# Side-chain chemistry at a nanobody–thioesterase interface

A surface that mixes charged side chains with prolines, aliphatic patches and exposed backbone poses a double problem: a binder must cover the nonpolar parts while compensating any polar groups it removes from water. The site examined here belonged to a thioesterase domain-containing protein from Pseudomonadota, and the binder was a nanobody (VHH).

Target sequence: MPETPEGFAPLNRTSPYLALVGPLFQKARPGRTLQVGMRIEARHANHAGAAHIGILCLLADIAMGYATALSTEPPTPVGTVNLSLDFVSTAKVGDWIESEVEVVRVGRRLAFASCYLLVEGRRVARASTALNVVAQT

Starting nanobody: EVQLVESGGGLVQPGRSLTLSCAASGFTIDFIYMGWYRQAPGKQRELVAAIYGGRTNYADSVKGRFTISRDNAKNSIYLQMNSLRPEDTALYYCAAIQAFHWDRTEYWGQGTQVTVSS

The two are predicted to dock like this:
Amino acid sequence: MPETPEGFAPLNRTSPYLALVGPLFQKARPGRTLQVGMRIEARHANHAGAAHIGILCLLADIAMGYATALSTEPPTPVGTVNLSLDFVSTAKVGDWIESEVEVVRVGRRLAFASCYLLVEGRRVARASTALNVVAQT
Amino acid sequence: EVQLVESGGGLVQPGRSLTLSCAASGFTIDFIYMGWYRQAPGKQRELVAAIYGGRTNYADSVKGRFTISRDNAKNSIYLQMNSLRPEDTALYYCAAIQAFHWDRTEYWGQGTQVTVSS
């Protein structure tokens, strides 16, 4: 199996936290949206060898934030106000987790999105977010 | 250092064609929203065409006449402008835009002038 699934390239944007927990990857999707994904490694695991739910929170936040920012013309920054997840099955070391995002609505000041996190089509989490739409300066 | 360098502008007669090029350096364009914008004297800058992934978007005034394209190997985007009209006269800018949490990065070229004189 290739280490990174076809069509994914490294996430171009970094931060100290993303450098610590990454690498993360991105794949452009039709309709001005994208997937964000990562390979679960031993350093992401909890005591039982499953992906720590914290890394799932990070992945969902990044995926929904990027997709929402891209849904505007031109792309407009967003800031997370609320992030909610339900963890419905586990991911293990070695799994590739990727997102499927739906941008539910982008208003003038607030935006809303949801996503599923998936391992080979199996849903491991569902998430929703409310975001500030950041005014351009 | 990130740079966008436009080329291909000039003076043309109405009905003729031009191709604008924008070469990017300092980043790869594969996953960046890229666009052509134009600004005529006394007017606000407006979107002409944009591309991200496999999706394109065009201003109504240029649909059917202009085509944006991307060549990832040359790290460049292009604007094919057919059936040019005097109303298309403007300074044309290439832009790259990425937006993220609380942050937006915009890169703009210096612009290339297109003049369509009747």

All structures were predicted, and each effect came from comparing computed interfaces rather than from measurement. Numbering ran sequentially along each chain, not by an antibody scheme. Every substitution was made in the parent, the best nanobody at that point.

## The CDR3 loop

The first mutant carried serine in place of Asp103, whose contacts were unknown because the starting design had no reliable pose. After this substitution, the binder was predicted to bind tighter, and it became the parent. Ser103 hydrogen-bonded to target Arg13, although that contact did not explain why aspartate had served less well.

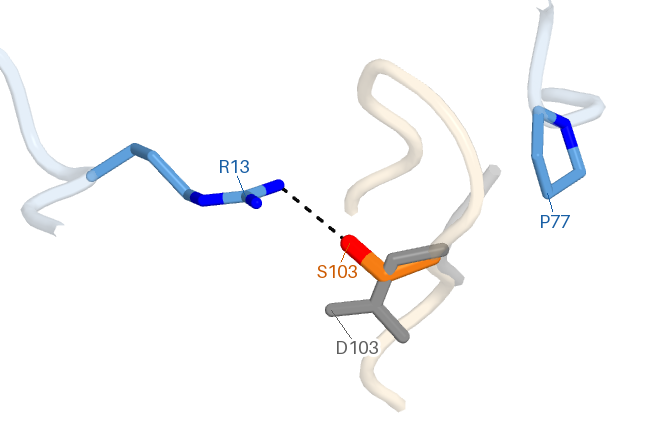
Serine (orange) in place of Asp103 (gray), with target Arg13 and Pro77 (blue). Throughout, dashed lines are the polar contacts of just the one model drawn; the discussion ignores those that don't recur across predictions.

Serine was next put in place of Trp102, which lay against target Gly79 and Val134 and paired backbone to backbone with target Val78. The predicted result was a large setback. No dependable pose remained, suggesting that the backbone pairing needed support from a large ring.

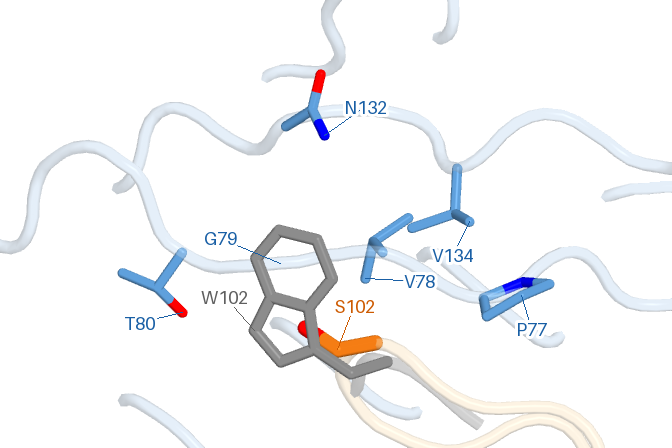
Serine in place of Trp102, near target Val78, Gly79 and Val134.

A double mutant had methionine in place of Trp102 and isoleucine in place of Arg104, which rested on target Pro77 and hydrogen-bonded to target Gln136. With both made, the binder was expected to bind worse. Its placement was uncertain, and the loss of either the ring or the hydrogen bond could have been responsible.

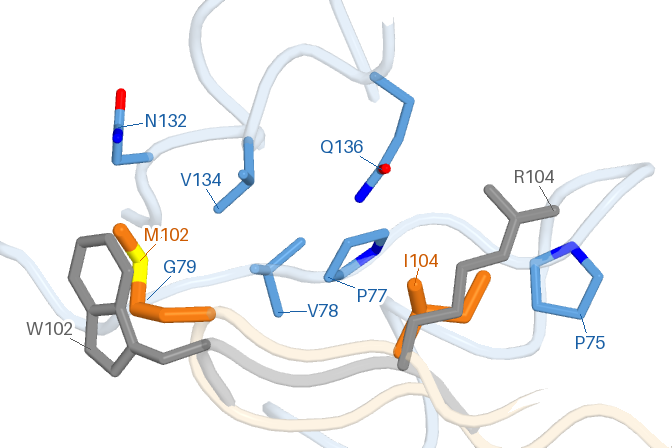
Methionine in place of Trp102 and isoleucine in place of Arg104, near target Pro77, Val134 and Gln136.

## Aromatic residues of CDR1 and CDR3

Methionine in place of Tyr33 changed a CDR1 residue that hydrogen-bonded to target Glu73 and lay along target Glu73, Pro74 and Pro75. Afterward, the binder was predicted to bind far more loosely. It had no clear pose, perhaps because methionine offered neither a flat face for the prolines nor a side-chain hydrogen-bond donor.

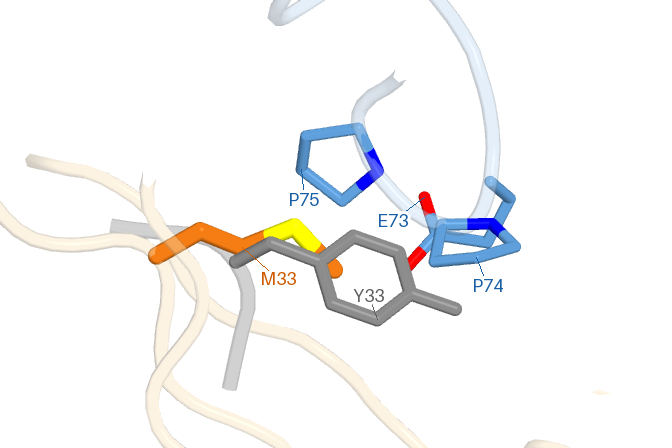
Methionine in place of Tyr33, beside target Glu73, Pro74 and Pro75.

A triple mutant carried tryptophan in place of Phe100, arginine in place of His101 and isoleucine in place of Arg104. Phe100 had contacted target Arg13, Tyr66 and the Val78 backbone. His101 had nestled against target Asp61, Ile62, Gly65 and Tyr66, hydrogen-bonding to target Thr80. In sum, the prediction was a major setback. No trustworthy complex emerged, and no single substitution could be blamed.

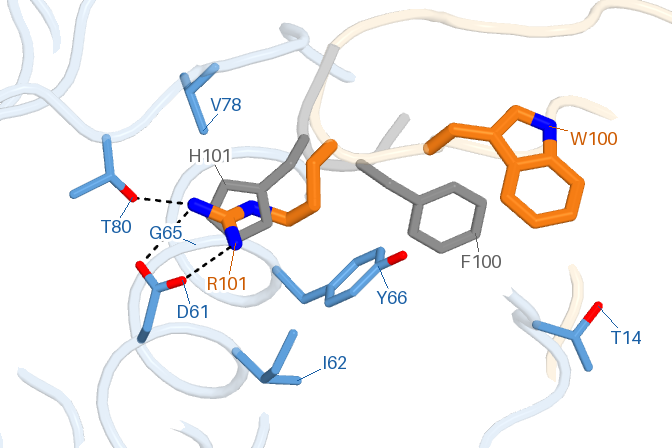
Tryptophan in place of Phe100 and arginine in place of His101, near target Asp61, Tyr66 and Thr80.

Tryptophan in place of Phe100 was then combined with tyrosine in place of both Trp102 and Asn57, a CDR2 residue that grazed target Glu73. With these substitutions, the binder was expected to bind better, and all three were kept. Trp100 and Tyr102 preserved their predecessors' contacts, while Tyr57 met target Arg32. Binder Tyr33 gained contact with target Arg32 and Leu70, binder Tyr37 hydrogen-bonded to target Glu73, and binder Phe31 left target Ala28. The added packing may have helped, but credit could not be divided.

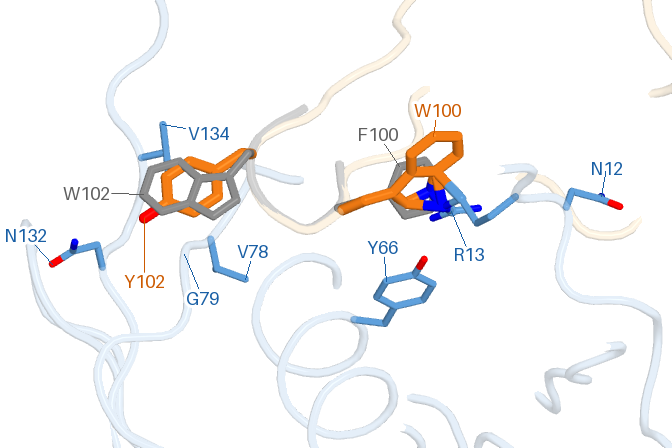
Tryptophan in place of Phe100 and tyrosine in place of Trp102, near target Arg13, Tyr66, Val78 and Val134.

## CDR1 and CDR2 around target Gln26 and Ala28

Leucine was put in place of Gly53, which only brushed target Ala28. After this change, predicted binding was much weaker. Leu53 pressed against that alanine, but binder Tyr52 lost its contact there and binder Arg55 lost a hydrogen bond to the alanine's backbone. The added bulk probably displaced its neighbors.

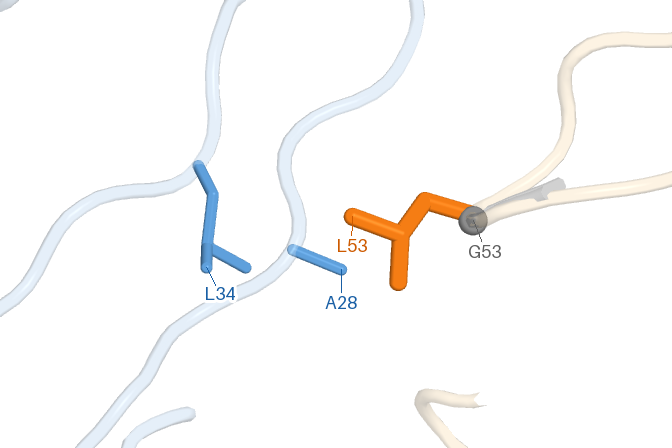
Leucine in place of Gly53, near target Ala28 and Leu34, with the parent overlaid on the mutant's pose.

Another mutant had tyrosine in place of both Phe31 and His101, and aspartate in place of Tyr33. Phe31 had covered target Ala9, Gln26 and Lys27. Tyr33 had hydrogen-bonded to target Arg32 and Glu73, and His101 to target Asp61 and Thr80. The computed outcome was a severe setback, with no settled pose. Repulsion between Asp33 and target Glu73 was one possible cause, and crowding by Tyr101 another.

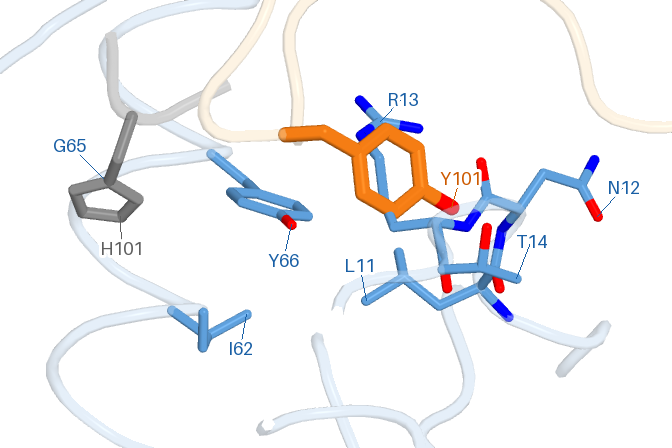
Tyrosine in place of His101, overlaid on the parent's pose near target Ile62, Gly65 and Tyr66.

Methionine in place of Phe31 came with arginine in place of Tyr52 and glutamine in place of Glu106. Tyr52 had hydrogen-bonded to target Gln26 and also touched target Ala28, Leu34 and Leu70, whereas Glu106 had no consistent partner. With all three made, the binder was expected to bind far worse. It could not be placed reliably, possibly because two rings were lost and a charge entered a largely nonpolar patch.

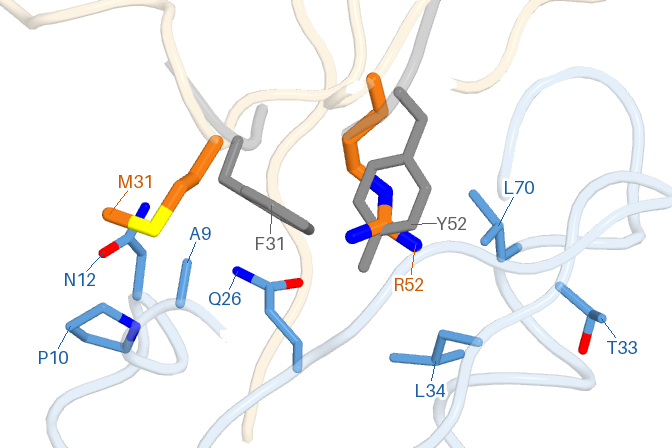
Arginine in place of Tyr52 and methionine in place of Phe31, overlaid on the parent's pose near target Ala9, Gln26 and Leu70.

## Binder position 98 and the surrounding loops

Proline was tried in place of Gln98, which made only glancing contact with target Asn12. After this substitution, the binder was predicted to bind much more loosely. The pose became indeterminate. So slight a contact hardly explained this, but proline may have distorted CDR3.

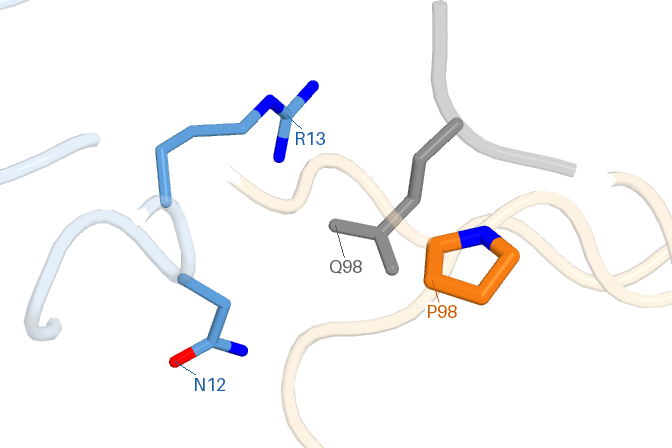
Proline in place of Gln98, overlaid on the parent's pose beside target Asn12 and Arg13.

Aspartate in place of Gln98 was paired with tryptophan in place of Tyr102, which contacted target Val78, Gly79 and Val134. Overall, the prediction was a setback. The binder adopted a different pose, with Trp102 on target Val81 and Asn132 and Asp98 lacking a stable partner. Since tryptophan had fitted here earlier, its effect may have depended on the surrounding residues.

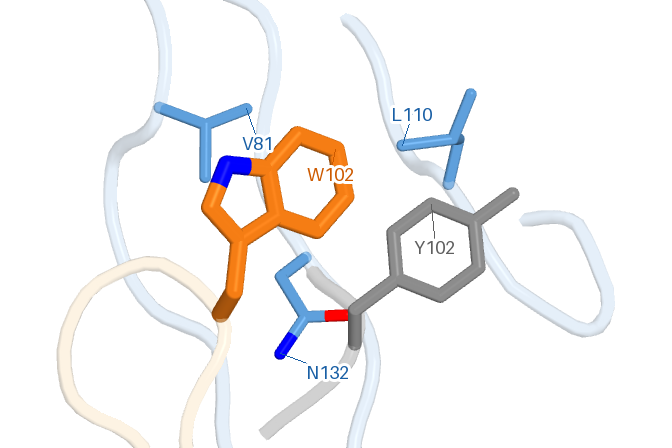
Tryptophan in place of Tyr102, near target Val81 and Asn132, with the parent overlaid on the mutant's pose.

Aspartate in place of Gln98 was also paired with tryptophan in place of Tyr33, which contacted target Arg32, Leu70, Glu73 and Pro75. With this pair, the binder was expected to bind better, and the mutant became the parent. Asp98 formed a salt bridge with target Arg13, while Trp33 hydrogen-bonded to target Glu73 and covered target Pro74 and Pro75. Binder Arg55 reached target Leu70 and Ser71, and binder Phe31 regained target Ala28, although binder Tyr37 and Tyr52 lost hydrogen bonds. Charge pairing and the broader ring were both plausible contributors.

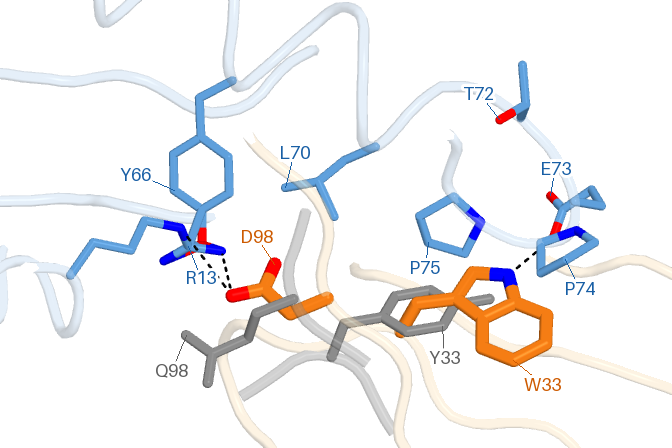
Tryptophan in place of Tyr33 and aspartate in place of Gln98, with target Arg13, Glu73, Pro74 and Pro75.

## Ring contacts across the three loops

Histidine was put in place of Phe31, which lay against target Ala9, Gln26, Lys27 and Ala28. The modelled result was a large setback. No convincing pose was found, suggesting that a smaller, more polar ring suited this patch poorly.

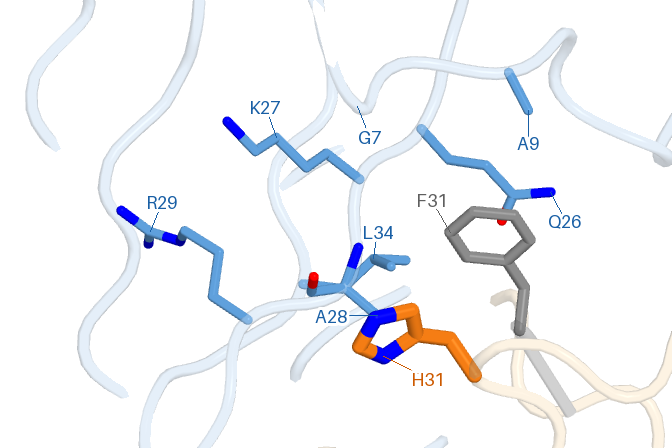
Histidine in place of Phe31, overlaid on the parent's pose near target Ala9, Gln26, Lys27 and Ala28.

Leucine in place of Tyr102 altered the residue lying along target Val78, Gly79 and Val134. Afterward, predicted binding was far weaker. The pose shifted, taking Leu102 to target Val81 and Asn132. A branched side chain probably could not lie over the glycine as a flat ring did.

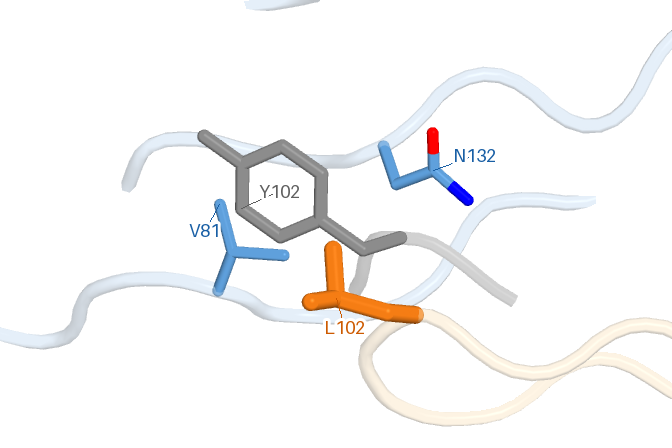
Leucine in place of Tyr102, near target Val81 and Asn132, with the parent overlaid on the mutant's pose.

Methionine was put in place of Trp33, the partner of target Glu73, Pro74 and Pro75. With this change, the binder was expected to bind far worse. As with the earlier methionine here, no defined pose survived, again pointing to a need for a hydrogen-bonding ring.

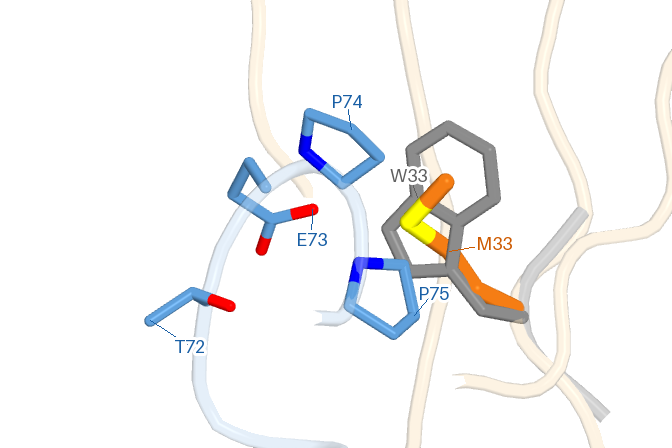
Methionine in place of Trp33, overlaid on the parent's pose beside target Glu73, Pro74 and Pro75.

Phenylalanine was put in place of Tyr52, which rested on target Leu70. The predicted result was an improvement, and the substitution was kept. Phe52 retained that contact, binder Trp100 again showed its backbone hydrogen bond to target Val78, and binder His101 drew away from target Asp61. The tyrosine hydroxyl, no longer bonded to target Gln26, may have been costly to bury.

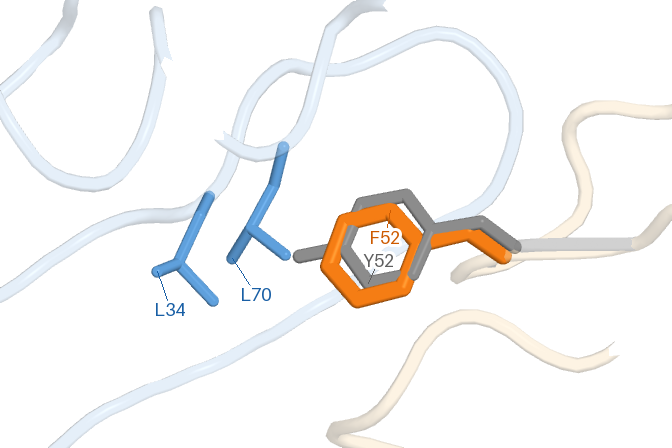
Phenylalanine in place of Tyr52, beside target Leu34 and Leu70.

## The assembled interface

The Phe52 mutant was the best design overall, with a confidently modelled interface and far better predicted binding than the start. It also carried Trp33, Tyr57, Asp98, Trp100, Tyr102 and Ser103.

Final nanobody: EVQLVESGGGLVQPGRSLTLSCAASGFTIDFIWMGWYRQAPGKQRELVAAIFGGRTYYADSVKGRFTISRDNAKNSIYLQMNSLRPEDTALYYCAAIDAWHYSRTEYWGQGTQVTVSS

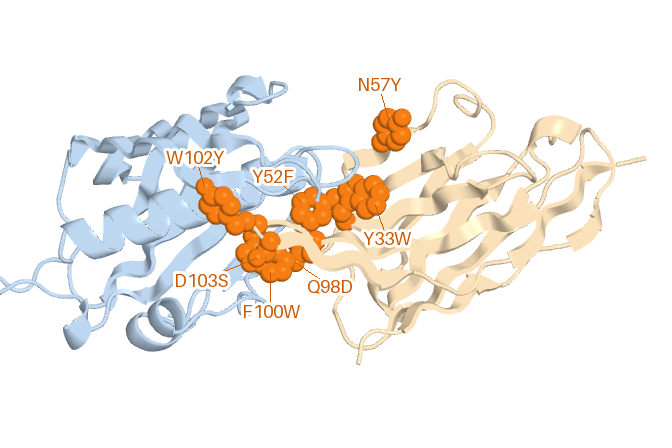
The whole final complex, with the target pale blue, the binder pale orange and the substituted side chains as orange spheres.

The predictions favored an interface carried by aromatic residues. Binder positions 31 and 52 suited nonpolar rings, facing target Ala9 and Leu70 respectively, while position 33 suited a ring that covered target Pro75 and donated a hydrogen bond to target Glu73. In CDR3, they favored aromatic residues at 100 and 102, whose backbones paired with target Val78, and serine over aspartate at 103. Binder Asp98 opposite target Arg13, His101 against the helix at target Gly65, and Arg104 beside target Gln136 completed the preferred arrangement, although none was tested alone. The predictions disfavored nonaromatic residues at binder positions 33 and 102, histidine at 31, leucine's bulk at 53 and proline at 98.